# Fitting a minibinder to a STAS/SEC14 domain protein

How do we cover a surface where greasy side chains lie among charges and exposed backbone? Burying hydrocarbon is favorable, but every polar group stripped of water needs a new partner. That is the problem posed by the strands and loops of our target, a STAS/SEC14 domain-containing protein from Flammeovirgaceae.

The target sequence: MKEKRTILFAGDTITIVVHEALALMEVIYYGFTTMEEFKKAWEIILDSDLNQIKVEKMLLDQNFMHVKHEAFSWWMDNWYPRASKKFNFFGNKNIAIVAAVNFVADFQTKEDVMKIRSKCPKLKVEIFGNYDSAVRWLKK

Our starting binder, 66 residues long: SILKETIKIIESKLKSGSLSKKEFRKIIKMLFLSNGLDRLGWTKEDEEKLKKLFEEAEKKFAEQKQ

In silico complex, binder last:
Amino acid sequence: MKEKRTILFAGDTITIVVHEALALMEVIYYGFTTMEEFKKAWEIILDSDLNQIKVEKMLLDQNFMHVKHEAFSWWMDNWYPRASKKFNFFGNKNIAIVAAVNFVADFQTKEDVMKIRSKCPKLKVEIFGNYDSAVRWLKK
Amino acid sequence: SILKETIKIIESKLKSGSLSKKEFRKIIKMLFLSNGLDRLGWTKEDEEKLKKLFEEAEKKFAEQKQ
């Protein structure tokens, strides 16, 4: 049986899908994302009523992602503090990241995860080399 | 798999020069929206091919803007 899903955003290089039965938000990157589109997508998440739709975990599929490093800085310094005040989501939730396989992207992802763990010690963030492993971990 | 079929479509359109940036993004979006939470039949080899096609397409789009 296919699970019901809601598309919050279907942009040029980012799509955001909520899988309601799993309380799971999926963020899929597929291309070279401008700072404008990156911010637009994450602002839509912030404007959503995630508590009402009970999102408890997040899957970030970064395998096909190309963003500037400034995107993560903006996320950590601007977006996350606002989201953490608005939603209980980021206090106790799991985040699975499907990492890009090239060395440069893997290195930046690992740096970003270390920063998240340092700044947000209650978040359970893990990196996965493939999509199915990430989904399996989130479904535990 | 839908990934293999998508790769063939993109390769053909890139070879013929008929792929616009808007069309490319639409094809890619449809690929990622077609598979719920599983990627049955997606292999690492095909995923790497898709990554190379992203790079090739972006290069061609940049050349068209010059």

Every structure and every effect on binding here is computed by a predictive model, not measured.

The binder meets the target with its second helix, its third helix and the loop between them. Each trial makes several replacements in the best design so far, the incumbent, so each outcome belongs to the whole set. Replaced residues are always the binder's.

## Trial 1: K21E+K29F+L40A

Lys29, in helix 2, lies against target Ala10 and Tyr30 and hydrogen-bonds to the Ala10 backbone. Lys21 and the loop's Leu40 have no lasting contacts. Predicted affinity rises, and the variant becomes the incumbent.

Phe29 only grazes target Ile7, Ala10, Thr15 and Tyr30, Ala40 brushes target Asp132, and Glu21 stays free. Binder Arg39 gains a backbone hydrogen bond to Asp132, while binder Arg25 loses its salt bridge to target Asp12. A ring may suit that largely nonpolar patch, but such light contacts explain little.

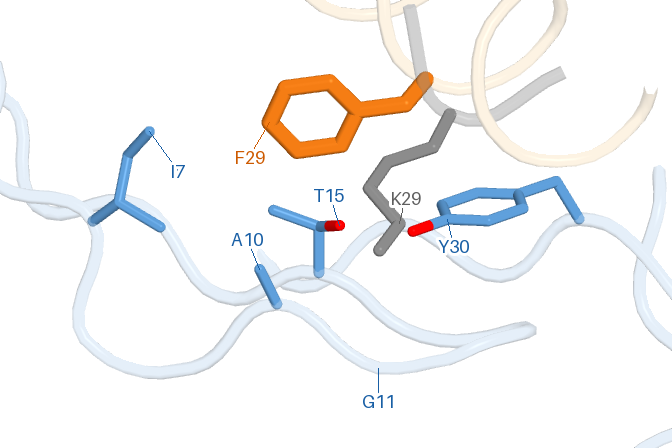
K29F, with the old side chain gray, the new one orange, and target Ile7, Ala10, Thr15 and Tyr30 blue. Throughout, dashed lines are the polar contacts of just the one model drawn; the text counts only contacts that most of the models share.

## Trial 2: D38E+E47I

Asp38, in the loop, sits near the like-charged target Asp132. Glu47, in helix 3, hydrogen-bonds to target Asn63 and touches Phe64. Predicted binding is greatly reduced.

Glu38 finds no steady partner, and Ile47 keeps only the Phe64 contact. Losing the hydrogen bond may be the cost, even though binder Arg39 gains a salt bridge to target Glu26.

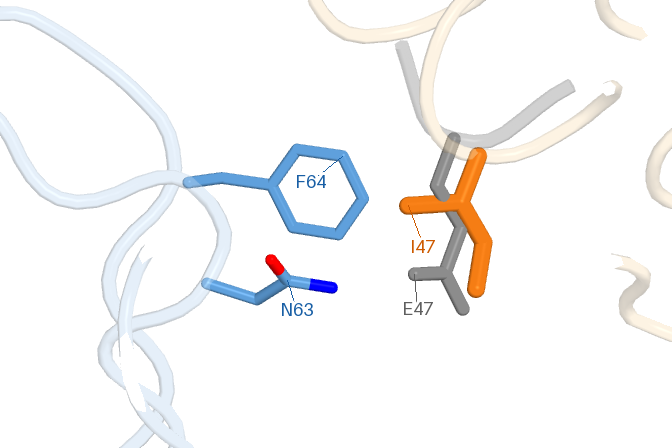
E47I beside target Asn63 and Phe64.

## Trial 3: L37F+D38E

Loop residue Leu37 rests on target His19, Leu24 and Val135, while its neighbor Asp38 lies near target Asp132. Predicted affinity falls sharply.

The model cannot place this binder with confidence. Both side chains grow, so crowding is possible, but we have no contacts to check.

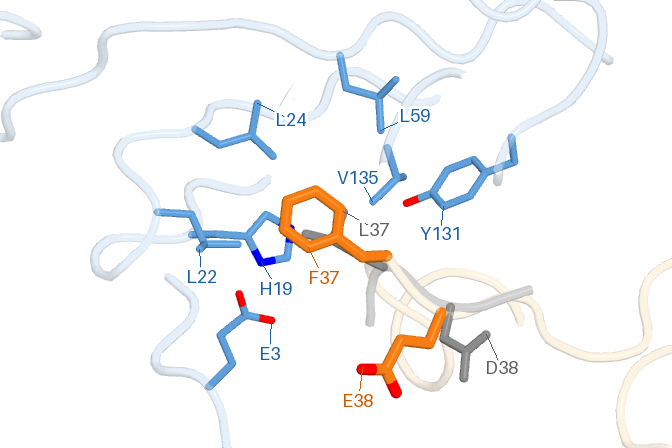
L37F+D38E near target His19, Leu24 and Val135.

## Trial 4: L50E+E55Q

In helix 3, Leu50 touches target Phe64, and Glu55 touches target Phe32. By the model, this variant is far less likely to bind.

No reliable arrangement emerges. Leu50 is the natural suspect, since a carboxylate is a poor substitute for hydrocarbon against an aromatic ring.

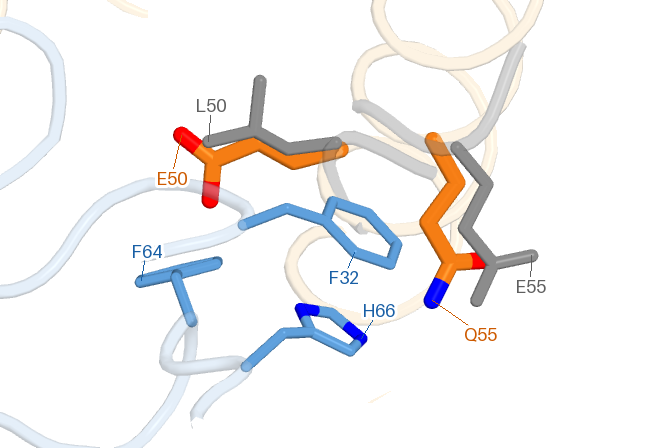
L50E+E55Q, overlaid on the incumbent's pose, with target Phe32 and Phe64.

## Trial 5: F32Y+K44Y+L50V

The binder's own Phe32, in helix 2, sits against target Ile28, Tyr30 and Phe64. In helix 3, Lys44 skims target Gly129 and Leu50 meets target Phe64. Predicted affinity falls steeply.

The binder's position becomes uncertain. Perhaps the new hydroxyl is buried without a partner, or valine is too short to reach Phe64.

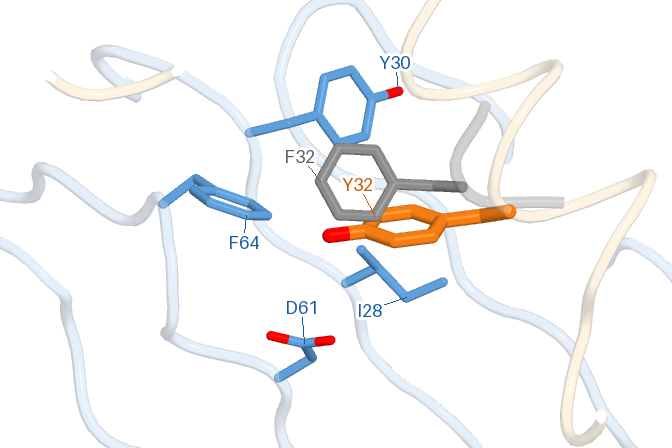
F32Y among target Ile28, Tyr30, Asp61 and Phe64.

## Trial 6: I28N+K51R

Binder Ile28, in helix 2, touches target Tyr30. Lys51, in helix 3, lies against target Asn63 and Phe64, hydrogen-bonding to the asparagine's backbone and side chain. Predicted binding is improved, and we carry both replacements forward.

Asn28 still touches Tyr30, and Arg51 keeps those hydrogen bonds. Elsewhere, binder Leu33 settles against target Arg5 and Thr15, and binder Lys44 bonds to the backbone of target Gly129. The benefit may therefore be indirect.

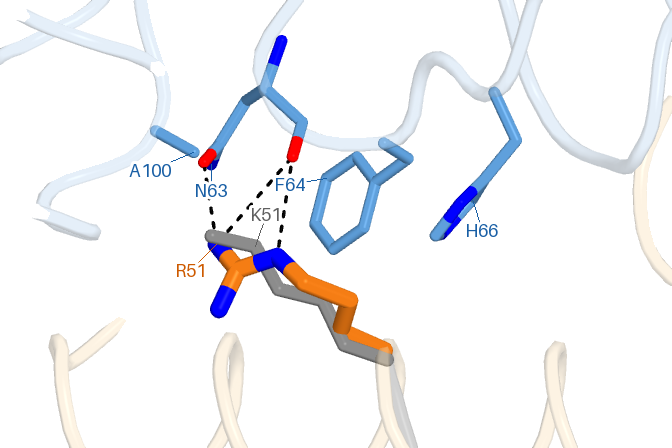
K51R with target Asn63, Phe64 and His66.

## Trial 7: N35S+L37F+R51K

Asn35, in helix 2, has no steady partner. Leu37 meets target His19, Leu24 and Val135, and Arg51 engages target Asn63 and Phe64. The result is a large fall in predicted affinity.

Ser35 stays free and Lys51 keeps the hydrogen bonds. Phe37 trades Val135 for target Leu22, Glu26 and Tyr131, while binder Phe29 and Leu33 lose packing. Fitting the ring here may pull helix 2 out of place.

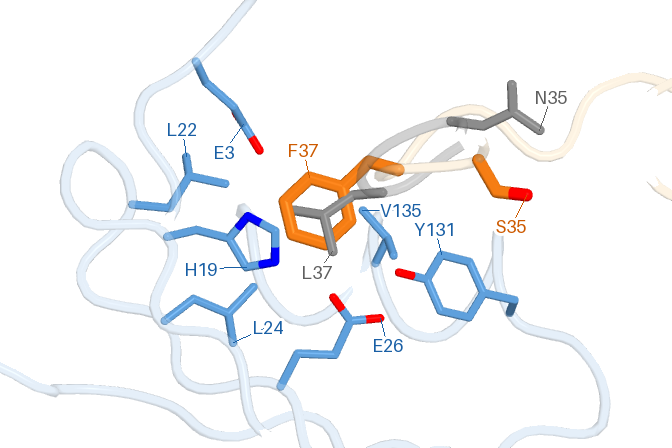
N35S+L37F near target His19, Leu22, Leu24 and Tyr131.

## Trial 8: L33H+D38A+R39L

Leu33, in helix 2, touches target Arg5 and Thr15, its backbone bonding to Arg5. Asp38 lies near target Asp132. Arg39 pairs with target Glu26, touches Tyr131 and bonds to Asp132. Predicted binding is severely reduced.

The model finds no convincing complex. Any relief of charge repulsion is probably outweighed by giving up a salt bridge and a hydrophobic contact.

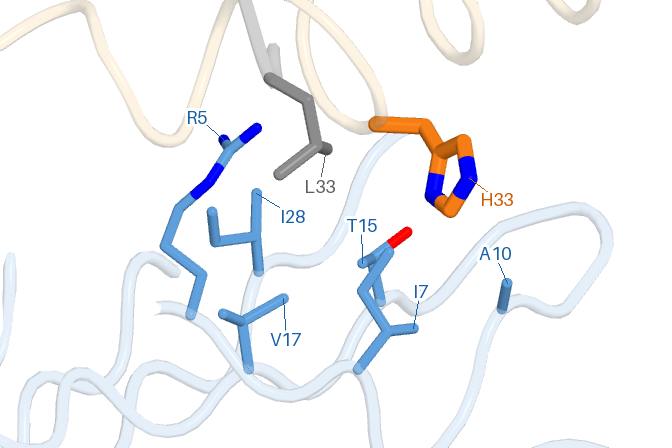
L33H beside target Arg5, Ile7 and Thr15.

## Trial 9: F29K+L37F

Phe29 now rests on target Ile7, and Leu37 on target His19, Leu24 and Val135. Predicted affinity falls.

Lys29 regains its bond to the target's Ala10 backbone, and Phe37 adds target Leu22 and Tyr131. However, binder Leu33 loses packing against target Arg5, and binder Arg39 loses its bond to target Asp132. Those losses may outweigh the local gains.

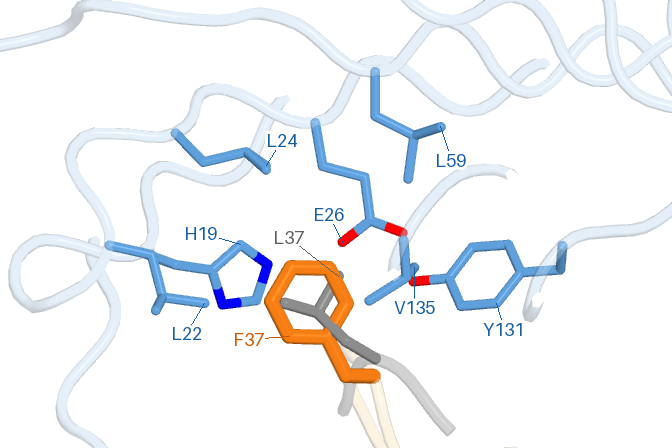
L37F among target His19, Leu22, Leu24, Tyr131 and Val135.

## Trial 10: R25N+L37F

Arg25, in helix 2, touches target Asp12, and Leu37 still occupies the patch around target Leu24. By the model, the variant is more likely to bind, and it takes over as incumbent.

The pose shifts. Phe37 moves to a different patch, target Ile7, Ala10, Thr15 and Tyr30. Asn25 fits against target Thr13, Gly31 and Phe32 and hydrogen-bonds to the Phe32 backbone, while binder Glu21 and Phe24 also reach that residue. Binder Leu33 gives up its bond to target Arg5.

Notice that L37F has until now appeared only in losing variants. Plausibly the shorter side chain at 25 permits a pose in which the ring is useful, although neither replacement is tested alone.

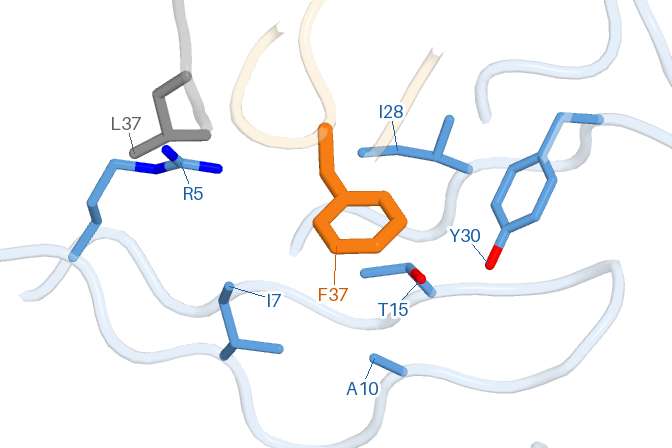
L37F, with the earlier binder overlaid on the variant's pose, beside target Ile7, Ala10, Thr15 and Tyr30.

## Trial 11: R39Y+E58D

Arg39 now forms a salt bridge with target Asp61 and touches Phe64. Glu58, in helix 3, meets target Phe32 and hydrogen-bonds to His66. Predicted affinity falls a long way.

There is no dependable pose to inspect. Tyrosine cannot supply the positive charge, and aspartate may be too short to reach His66.

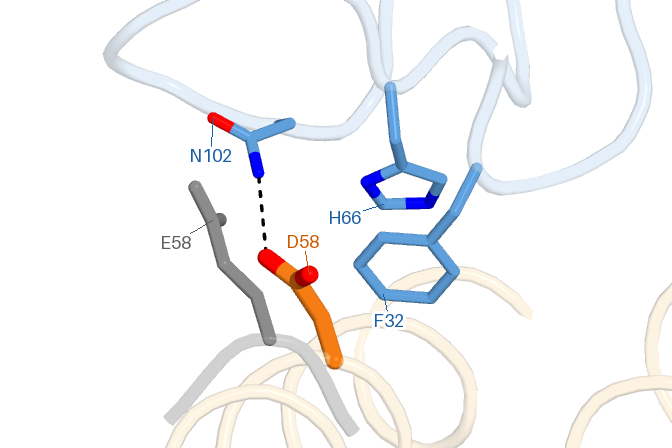
E58D with target Phe32, His66 and Asn102.

## Trial 12: F37L+F61L

Phe37 covers the patch around target Ile7, and Phe61, in helix 3, leans on target Phe32. With leucine at both positions, predicted binding is much reduced.

The model loses confidence in the placement. Leucine is hydrophobic too, so ring size or shape probably matters at one or both sites.

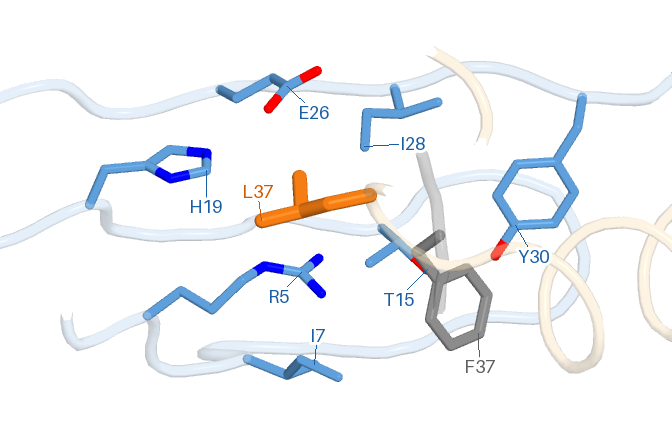
F37L, overlaid on the incumbent's pose, near target Ile7, Thr15 and Tyr30.

## Trial 13: N25L+F37Y

Asn25 bonds to the backbone of target Phe32, and Phe37 touches target Ile7, Ala10, Thr15 and Tyr30. The model rates this variant far less likely to bind.

Its docking is unresolved. Leucine's side chain cannot make the hydrogen bond, and the tyrosine hydroxyl may fit poorly in a mostly nonpolar patch.

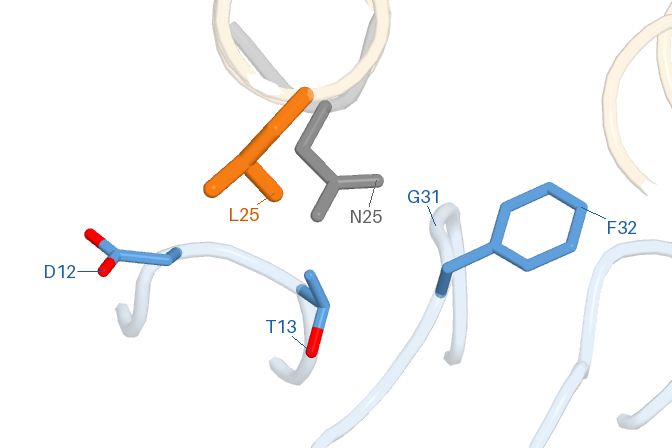
N25L, overlaid on the incumbent's pose, beside target Thr13, Gly31 and Phe32.

## Trial 14: F29K+R51K+F61I

Phe29 lies on target Gly11 and Tyr30, Arg51 on target Phe64, and Phe61 on target Phe32. Predicted affinity falls heavily.

Yet Lys29 bonds to the backbone of target Ala10 and Gly11, Lys51 adds target Asn63 and Val101, and Ile61 still reaches Phe32. The cost may lie elsewhere: binder Asn25 and Phe37 lose some packing, and binder Gly36 loses its backbone bond to target Arg5.

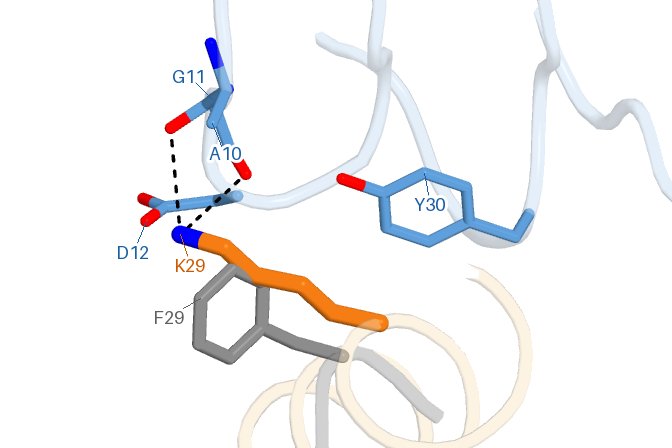
F29K with target Ala10, Gly11 and Tyr30.

## Trial 15: N25D+R51P

Asn25 nestles against target Thr13, Gly31 and Phe32, while Arg51 touches target Phe64. Predicted binding is strongly reduced.

No trustworthy complex results. Aspartate would bring charge against the target's backbone and lacks the amide's hydrogen-bond donor, while proline likely disrupts helix 3.

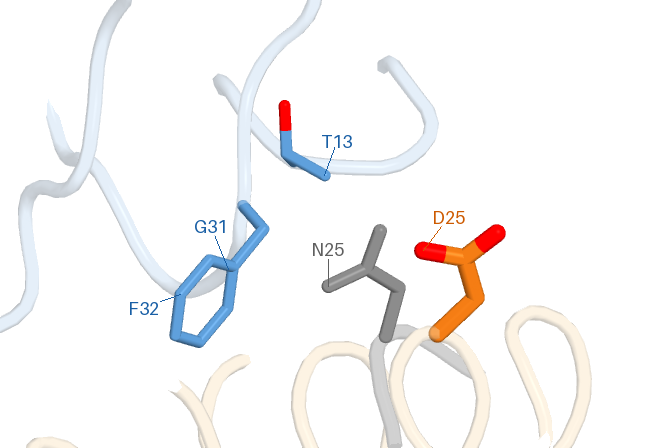
N25D, overlaid on the incumbent's pose, with target Thr13, Gly31 and Phe32.

## Trial 16: E21A+F24M

Glu21 and Phe24, in helix 2, both contact target Phe32. This pair brings a steep fall in predicted affinity.

The model cannot settle on a pose. Trimming one side chain and making the other flexible may leave the target's ring poorly covered.

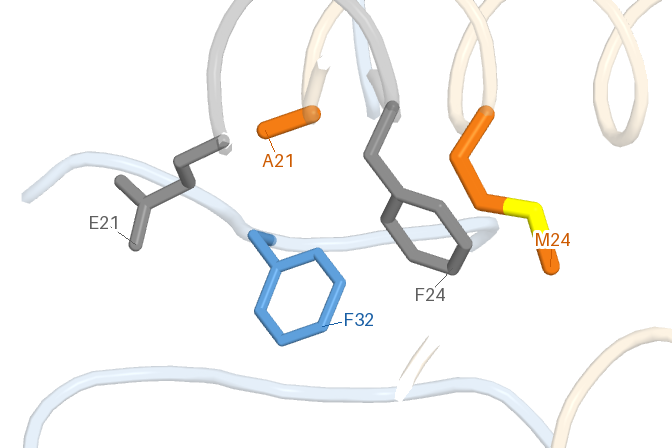
E21A+F24M around target Phe32.

## Trial 17: L50K+F54W

Leu50 touches target Phe64, and Phe54, a helical turn away, spans target Tyr30, Gly31 and Phe64. Binding becomes far less likely, by the model.

The placement is unreliable. Lysine would put charge in a hydrophobic cluster, and tryptophan may overfill it.

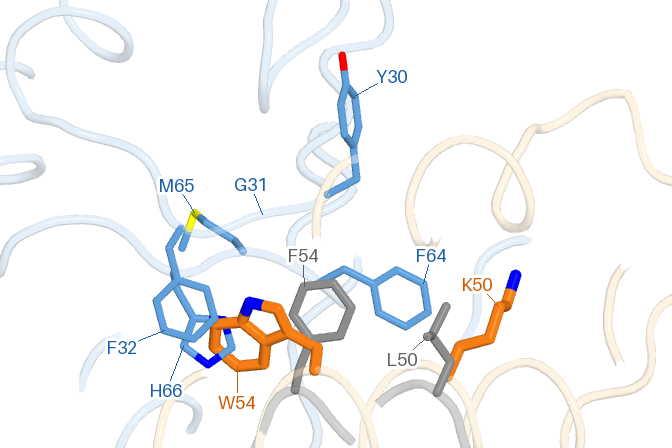
L50K+F54W, overlaid on the incumbent's pose, near target Tyr30, Gly31 and Phe64.

## Trial 18: D38E+F61Y

Asp38 now just brushes target Arg5, and Phe61 rests on target Phe32. Predicted affinity falls sharply.

These conservative replacements leave no credible pose, and the old contacts do not explain why. An added methylene might disturb the loop, or a hydroxyl the ring packing.

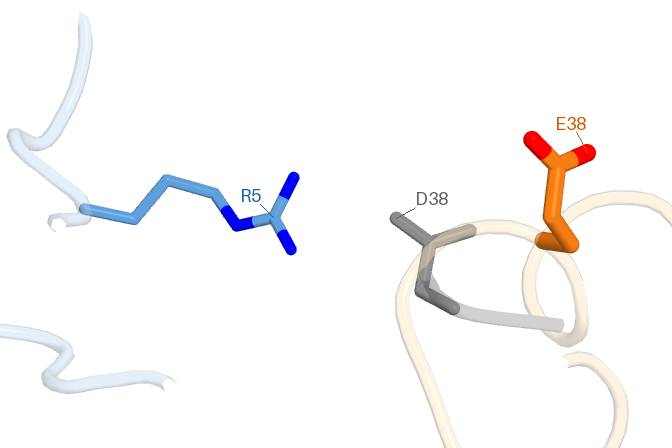
D38E, overlaid on the incumbent's pose, beside target Arg5.

## Trial 19: F32M+F37D+R51Y

Binder Phe32 contacts target Ile28, Tyr30 and Phe64. Phe37 covers the patch around target Ile7, and Arg51 meets target Phe64. Predicted binding is drastically reduced.

The model offers no firm placement. Removing both rings, and putting a charge on a nonpolar patch, probably undermines the hydrophobic center of the interface.

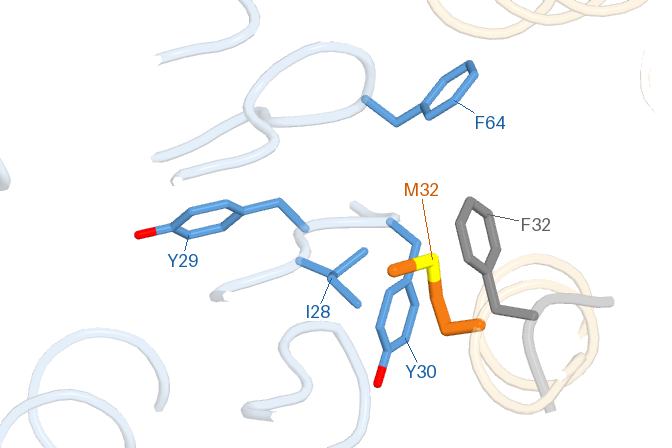
F32M, overlaid on the incumbent's pose, among target Ile28, Tyr30 and Phe64.

## What this target wants

The best design comes from trial 10 and carries K21E+R25N+I28N+K29F+L37F+L40A+K51R. Its predicted binding is greatly improved over the start, and the model is confident of its interface.

Its sequence: SILKETIKIIESKLKSGSLSEKEFNKINFMLFLSNGFDRAGWTKEDEEKLRKLFEEAEKKFAEQKQ

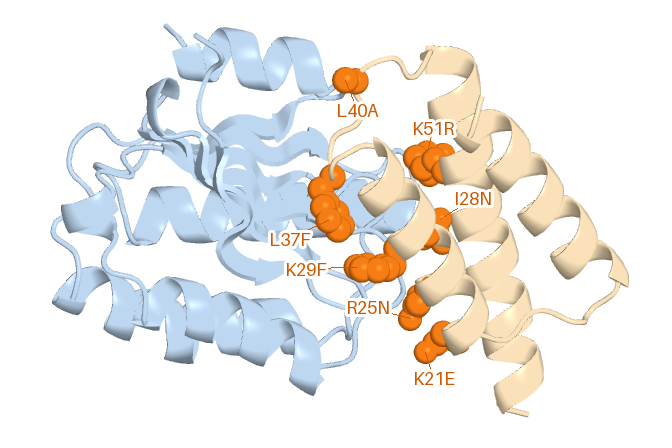
The final complex, with the target pale blue, the binder pale orange, and side chains that differ from the start as orange spheres.

The predictions favor hydrophobic cover for the target's Tyr30, Phe32 and Phe64. Binder Phe32 and Phe54 each bridge target Tyr30 and Phe64, and binder Trp42, Leu50 and Arg51 further enclose Phe64. Binder Glu21, Phe24 and Phe61 gather around target Phe32. Phenylalanine is also favored at binder position 29, and at 37 when accompanied by Asn25, in the pose where it reaches target Ile7.

Around that core, they favor well-matched polar groups on the binder: a small neutral amide at 25 for the target's backbone, arginine at 39 for target Asp61, and glutamate at 58 for target His66.

Because the replacements come in groups, the warnings are inferences. The predictions disfavor variants with charge at binder positions 29, 37 or 50, proline in helix 3, glutamate at 38, or interface phenylalanines exchanged even for tyrosine or leucine. They favor keeping the existing packing intact over adding a contact at its expense.